Nanobody variants against 5-carboxymethyl-2-hydroxymuconate isomerase

The target was 5-carboxymethyl-2-hydroxymuconate isomerase from Burkholderiales: MPHFILHHSANLNELHVGRCLTAVNAALAASGHFEEIDIKSRAFQAEQFLVGVEARGRAFVAGTLSVLTGRSDDTRREMGAIALKALVSAIAPTSELHIQVSVEVVEIQRETYAKAVIAG

The starting nanobody, numbered sequentially rather than by an antibody scheme, was: EVQLVESGGGVVQPGGSLRLSCAASGFTIRKFIMSWVRQAPGKGPEWVSWIYGRRGLTYYADSVKGRFTISRDNSKNTLYLQMNSLRPEDTALYYCARESFQNFGDIDKSSQGTLVTVSS

A model of the two together, with the target as the first chain:
């Protein structure tokens, strides 16, 4: 744990998803709140999407960071902020799209989380 | 009291170098996202670079990558920006800033700014 999930609208043809995930993982590792190898991220494209009631010129990039319970509010706020900062820094500026970028931090119950490692 | 005091601005010819310094007091820079922001005449603010975390993760705007280097000296609580291969479009008022974890894009504290002029 943690897990980072990136969802984005399909109209971001120039989005470098690998760069986004790398930037977020590097920032989370730099925070000192996680073991580097435990940070797992992935991305999904929303083929059908809508932002508000108008389909043209609008896009989103939405991150969800799942962490175990037991961290302070201030720590979770820092995690969300640095993940968002890294994510925005990895997205090329554009005048053609209005892109909303967000990160939400959610908690996974420590008492019910199970993990194993296979191989070494 | 939280303070950021920058220095090192001036006039330089294209291709030249300058090093900006930003001395912080009242807080520990290692614990925050620290950034350099510039504002060219008649334009809005533009982030240039940021540094974060115990190991000093760095990011740069594409316009300065390979020419500028952000760094810090934690023993002096001081942030630096080494600017090489300067161009006329780098002319701006440069600030250092401590970024908010609360709201993206909000600056908790900034320096007053130091002018960098690149002219032939």
């Amino acid at each position: 744990m943690p897990h980072f999930i990136l969802h984005h609208s399909a109209n971001l043809n120039e989005l470098h998803v690998g760069r986004c995930l790398t930037a977020v993982n590097a920032a989370l590792a730099a925070s000192g709140h996680f073991e580097e190898i435990d940070i797992k991220s992935r991305a999904f494209q929303a083929e059908q999407f809508l932002v508000g009631v108008e389909a043209r010129g609008r896009a989103f990039v939405a991150g969800t960071l799942s962490v175990l319970t037991g961290r302070s509010d201030d720590t979770r706020r820092e995690m969300g902020a640095i993940a968002l900062k890294a994510l925005v820094s990895a997205i090329a500026p554009t005048s053609e799209l209005h892109i909303q970028v967000s990160v939400e931090v959610v908690e996974i119950q420590r008492e019910t989380y199970a993990k194993a490692v296979i191989a070494g | 009291e939280v303070q950021l005091v920058e220095s090192g601005g001036g006039v330089v010819q294209p291709g030249g170098s300058l090093r900006l310094s930003c001395a912080a007091s009242g807080f520990t820079i290692r614990k925050f996202i620290m950034s350099w922001v510039r504002q060219a005449p008649g334009k809005g603010p533009e982030w240039v670079s940021w540094i974060y975390g115990r190991r000093g993760l760095t990011y740069y705007a594409d316009s300065v990558k390979g020419r500028f280097t952000i760094s810090r000296d934690n023993s002096k609580n001081t942030l630096y920006l080494q600017m090489n291969s300067l161009r006329p479009e780098d002319t701006a008022l440069y600030y250092c800033a401590r970024e908010s974890f609360q709201n993206f894009g909000d600056i908790d504290k900034s320096s007053q700014g130091t002018l960098v002029t690149v002219s032939s």

Every structure and binding outcome here was computed, and none was measured.

With F104V applied to the binder, predicted binding stayed about the same. The phenylalanine had rested against L84, K85 and V88 on a target helix. The smaller valine kept the first two and traded V88 for A81, which suggested that this patch did not need an aromatic ring. The starting design remained the current lead.

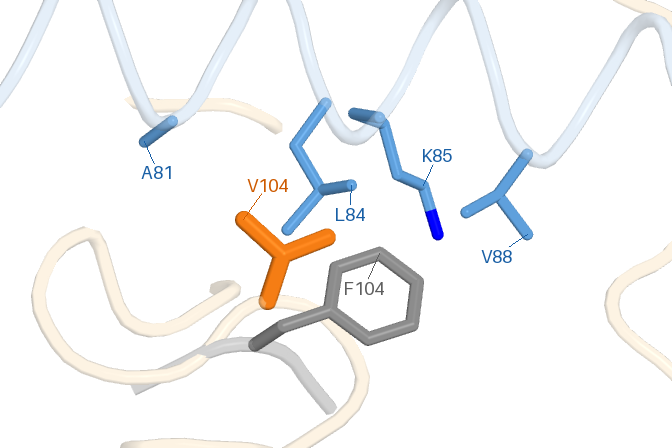
F104V beside target A81, L84, K85 and V88, with the old side chain in gray, the new one in orange and target residues in blue. These views use one predicted model apiece and draw its polar contacts as dashes; only those that persist from model to model count as bonds in the text.

For I33V/Y52F/E99T, the direction of predicted binding was steeply downward. The variant could not be placed reliably on the target. It shortened a side chain that had touched target I82 and K85, took the hydroxyl from a tyrosine hydrogen-bonded to target E78, and removed a salt bridge to K85. Any of these losses could have mattered.

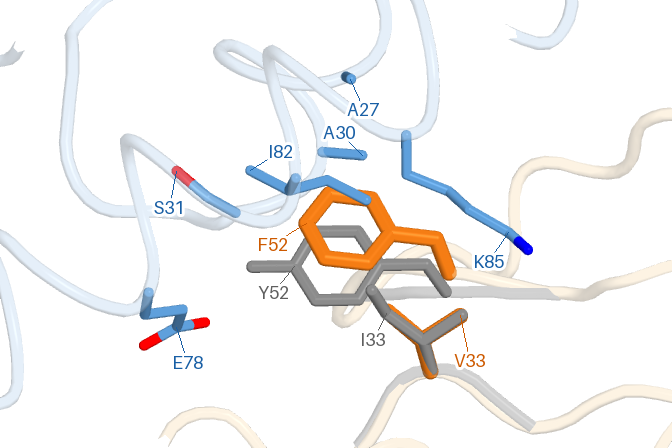
Y52F and I33V overlaid on the earlier pose, near target A30, S31, E78, I82 and K85.

Here W50Y/E99Y/F104V lowered predicted binding sharply, leaving no dependable model of the complex. Binder W50 had lain against target I82, K85 and A86 and hydrogen-bonded to S89, while binder E99 had paired with the charge of K85. Since F104V alone had been tolerated, suspicion fell on the other two mutations.

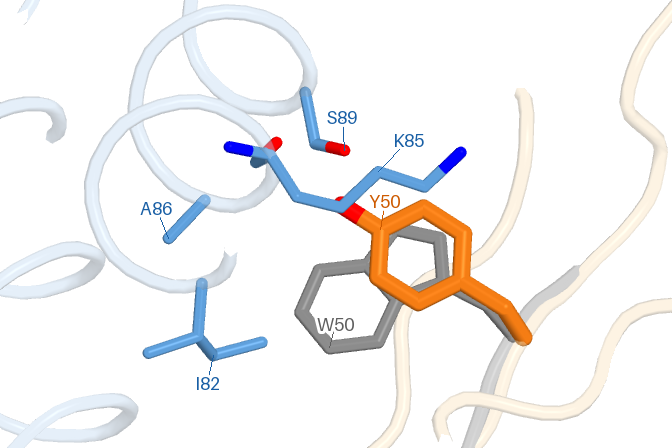
W50Y from the triple variant, overlaid on the earlier pose beside target I82, K85, A86 and S89.

The variant with W50Y alone was predicted to bind far worse. It too had no convincing pose, so this mutation was enough to do the damage with the binder's E99 intact. Tyrosine has a different ring shape and hydrogen-bond geometry from tryptophan, and may have fitted poorly between target K85, A86 and S89.

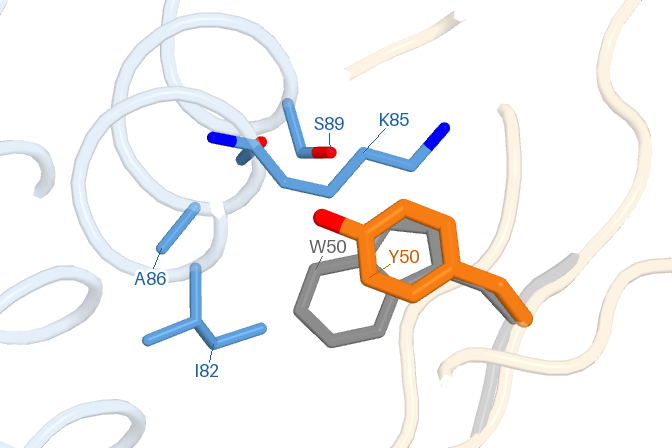
W50Y alone, overlaid on the earlier pose beside target I82, K85, A86 and S89.

What Y59W produced was tighter predicted binding. The tyrosine had leaned on target S89, and the tryptophan kept that contact while adding a hydrogen bond to the serine's backbone. Its ring NH is a natural donor for a backbone carbonyl, which plausibly explained the gain, even though binder W50 lost touch with target I82. This variant became the current lead.

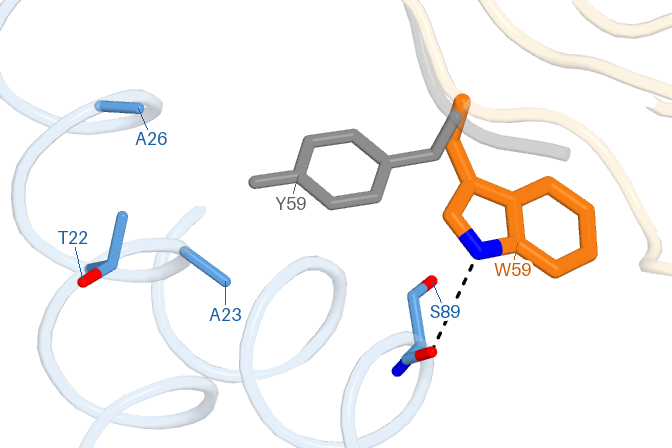
Y59W with target T22, A23, A26 and S89.

When I33E was applied to the new lead, modelled binding weakened greatly, and no reliable pose emerged. The isoleucine had sat against target I82 and K85. A glutamate might seem a good partner for that lysine, but binder E99 already filled the role, and burying a second carboxylate beside the greasy I82 was probably costly.

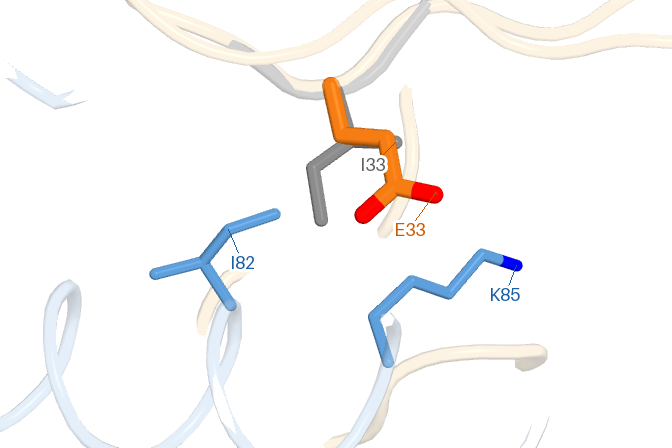
I33E overlaid on the earlier pose, next to target I82 and K85.

With L57V/F101M/D106Y, predicted binding moved upward, and the binder shifted on the target. L57 had touched target A26, A27 and A30, whereas V57 met A27, A30, S31 and I82. F101 had covered target E78 and A81, but M101 only grazed A81. Position 106 made no lasting contact before or after.

In the shifted pose, binder R54 gained a hydrogen bond to target T75 and another, through its own backbone, to E78. Binder Y52 left target A30 and S31 for A81, and binder I33 lost target I82. The gain may have come from this reseating as a whole, and no single mutation could be credited. All three joined Y59W in the current lead.

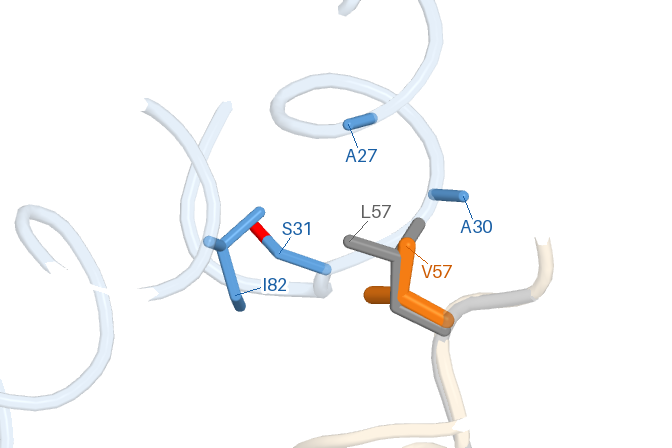
L57V with target A27, A30, S31 and I82, with the old binder overlaid on the new pose.

Here R54Y lowered predicted binding. The arginine had hydrogen-bonded to target T75 and lain along E78, forming a salt bridge with it. Tyrosine kept only the bond from its backbone to E78, which needs no particular side chain. The long, positively charged arginine appeared to suit this acidic spot better.

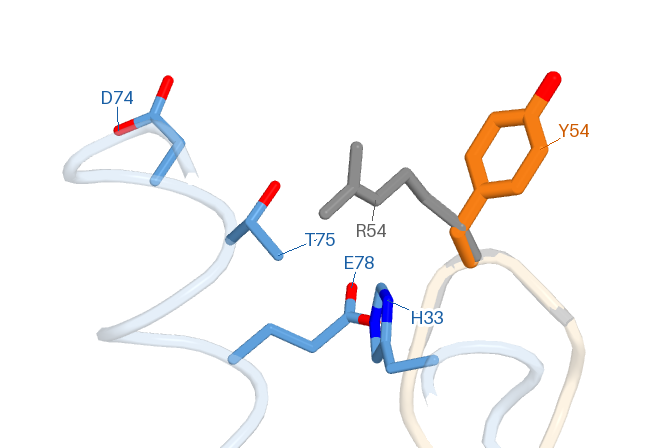
R54Y with target H33, D74, T75 and E78.

The W50S/Y52I variant was expected to bind worse than the current lead. Serine only brushed target K85, giving up the tryptophan's contact with A86 and its hydrogen bond to S89. Isoleucine kept target A81 and I82 but exchanged E78 for K85. Nearby contacts rearranged too: binder W59 moved from target S89 to I82 and K85, and binder I33 lost K85. The new packing apparently did not make up for the two missing rings.

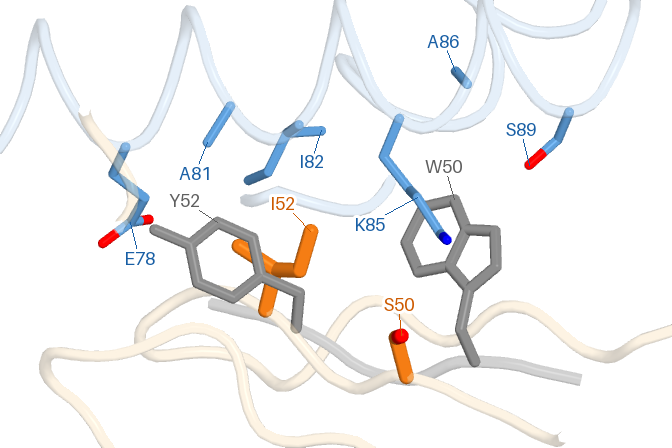
Y52I and W50S with target E78, A81, I82, K85, A86 and S89.

What Y52D/R55I/W59L produced was far weaker predicted binding, without a credible pose. In the lead, Y52 touched target E78, A81 and I82, R55 lay against target S31 and G32, and W59 met target S89. An aspartate near E78 could have been repelled, though the other two mutations also altered contact residues.

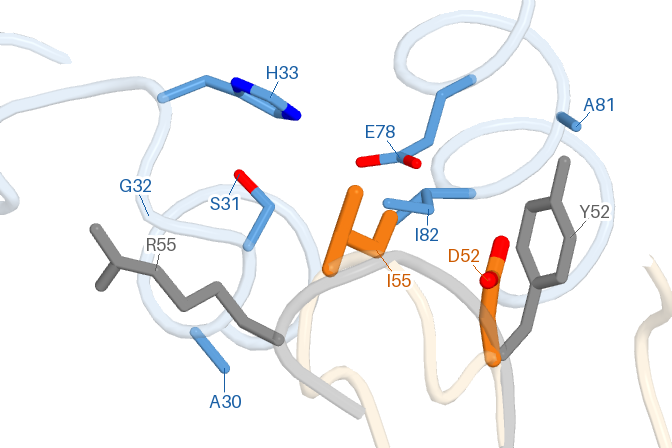
R55I and Y52D overlaid on the earlier pose, near target S31, G32, E78, A81 and I82.

When W50S/Y52I/F104V was applied, predicted binding held about level with the current lead, which stayed in place. V104 touched the same target residues as the lead's phenylalanine: A81, L84 and K85. I52 again met target A81, I82 and K85, but S50 now hydrogen-bonded to K85, and binder K31 gained a salt bridge to target D74. Adding F104V thus recovered what W50S/Y52I had lost, perhaps by letting the binder settle a little differently.

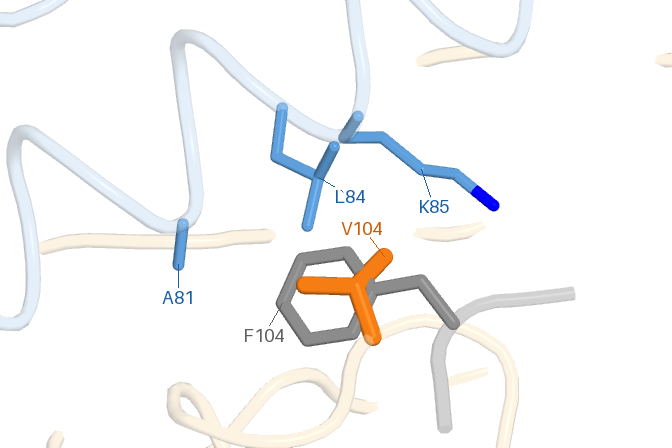
F104V with target A81, L84 and K85.

For G53K/R55L, predicted binding fell a long way, and the binder's position became uncertain. G53 had only skimmed target E78, and a lysine might have been expected to pair with that acid. There may have been no room for it, or replacing the arginine beside target S31 and G32 may have been the problem.

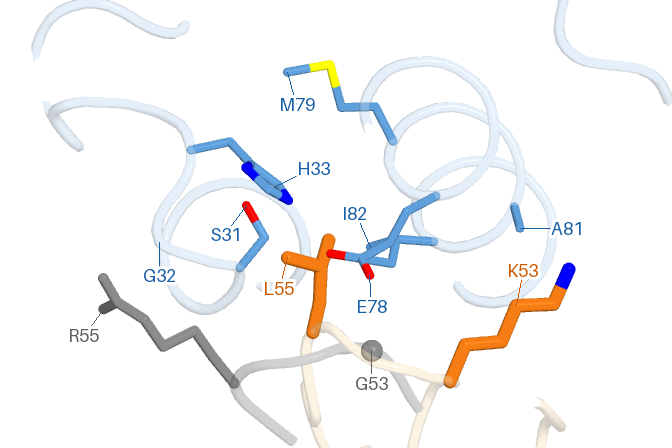
R55L and G53K overlaid on the earlier pose, near target S31, G32, H33 and E78.

Here Y52H/R54G/G105F cut predicted binding severely, with no trustworthy pose to inspect. Glycine removed the side chain that had engaged target T75 and E78, and histidine offered a smaller, more polar ring to target A81 and I82. Phenylalanine added bulk where G105 had just reached target K85. The earlier R54Y result made the lost arginine a likely contributor.

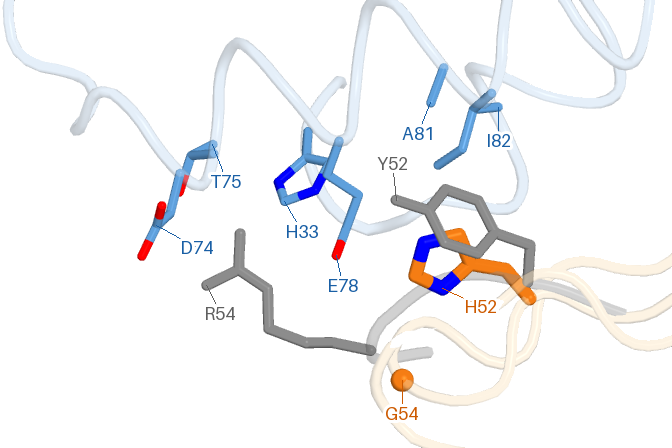
R54G and Y52H overlaid on the earlier pose, near target T75, E78, A81 and I82.

The R54K/R55S/V57I variant was also predicted to bind far worse and found no clear placement. Lysine kept the charge at 54 but lacked arginine's forked tip, which may have been needed to reach both target T75 and E78. Serine shortened the side chain beside target S31 and G32, and isoleucine enlarged the one among target A27, A30, S31 and I82. Their effects could not be separated.

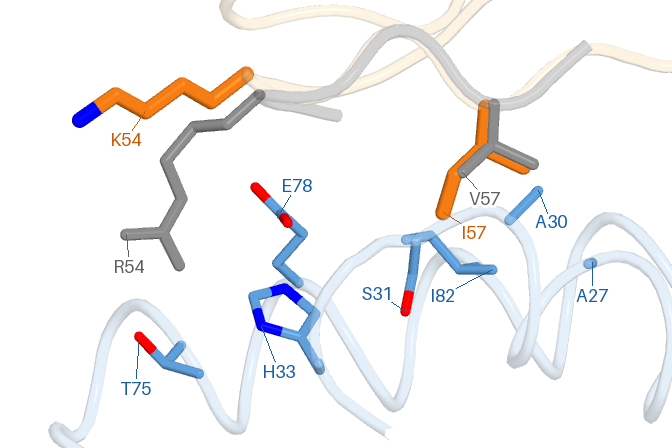
V57I and R54K overlaid on the earlier pose, near target A27, A30, S31, T75, E78 and I82.

What W50Y/R55K/F104L produced was much weaker predicted binding, although this time a pose survived. K55 and L104 touched the same target residues as their predecessors. Y50 lay against target K85 and hydrogen-bonded to its backbone, but lost A86 and the bond to S89. Binder R54 also stopped packing against target E78. W50Y was the likeliest cause, given its earlier effect alone.

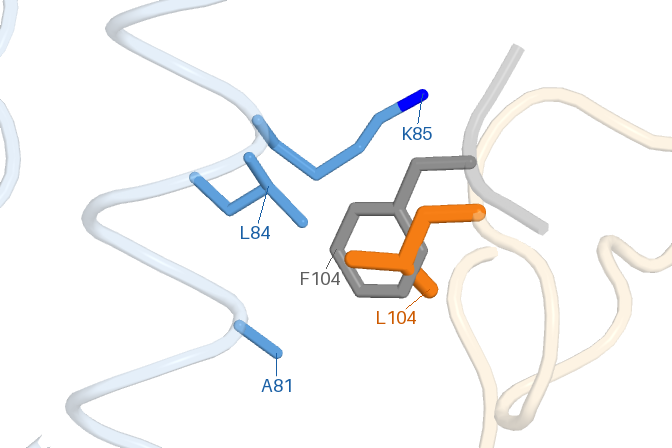
F104L with target A81, L84 and K85.

When F104V/G105S was applied, predicted binding strengthened. Valine kept target L84 and K85 while letting go of A81. Serine formed a hydrogen bond to K85, which the glycine had hardly reached, and binder E99 added packing against the same lysine. A fuller grip on K85 was an appealing explanation, but F104V had been neutral in one setting and helpful in another, so the serine could not take sole credit. Both mutations entered the current lead.

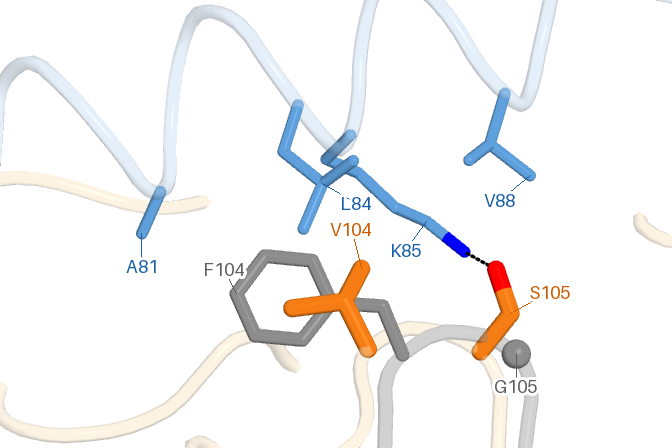
F104V and G105S with target A81, L84, K85 and V88.

For G53Y/R54K/W59D, the direction of predicted binding was sharply downward, and no reliable complex emerged. The variant put a large ring in place of the glycine near target E78, replaced the arginine that held T75 and E78, and swapped the tryptophan on target S89 for a small acid. Each was a plausible liability, and the current lead stood.

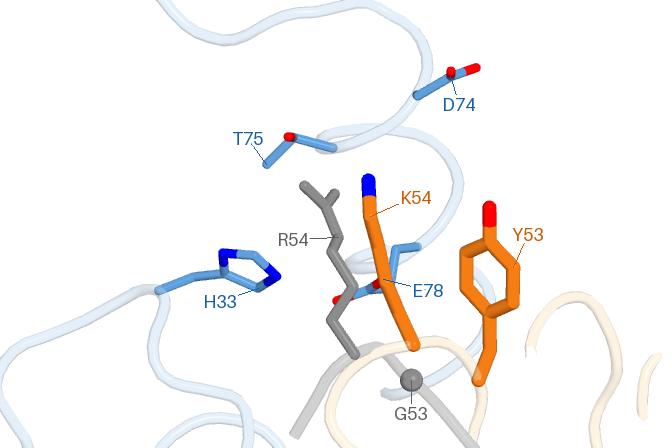
R54K and G53Y overlaid on the earlier pose, near target H33, D74, T75 and E78.

The best design overall carried L57V/Y59W/F101M/F104V/G105S/D106Y. It was predicted to bind far better than the start, with a confidently modelled interface. Its sequence was: EVQLVESGGGVVQPGGSLRLSCAASGFTIRKFIMSWVRQAPGKGPEWVSWIYGRRGVTWYADSVKGRFTISRDNSKNTLYLQMNSLRPEDTALYYCARESMQNVSYIDKSSQGTLVTVSS

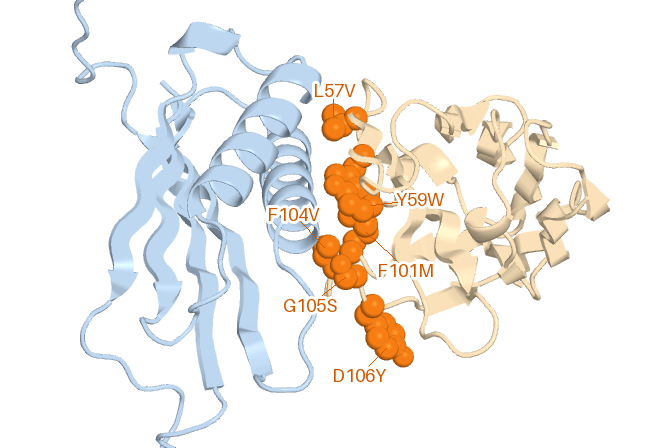
The whole final complex, with the target in pale blue, the binder in pale orange and the side chains that differ from the start as orange spheres.

The predictions favored a binder that surrounded target K85, suiting both its charged tip and its greasy stem. That meant an acid at binder position 99, a small hydrogen-bonding serine at 105, and hydrophobic side chains at 33, 50 and 104, with valine sufficient at 104. Tryptophans at 50 and 59 were preferred beside target S89. Toward the other end of the same helix, the models favored arginine at 54 for target T75 and E78, and tyrosine at 52 across E78, A81 and I82. Binder R55 and a compact V57 covered the neighboring patch of target A27, A30, S31 and G32.

The clearest things to avoid, according to the predictions, were glutamate at binder position 33 and tyrosine at 50 or 54. Size alone was a poor guide at 50, since serine drew level when accompanied by Y52I and F104V. Large residues at 53 and replacements of R55 or E99 also looked unfavorable, though they were only tried alongside other mutations.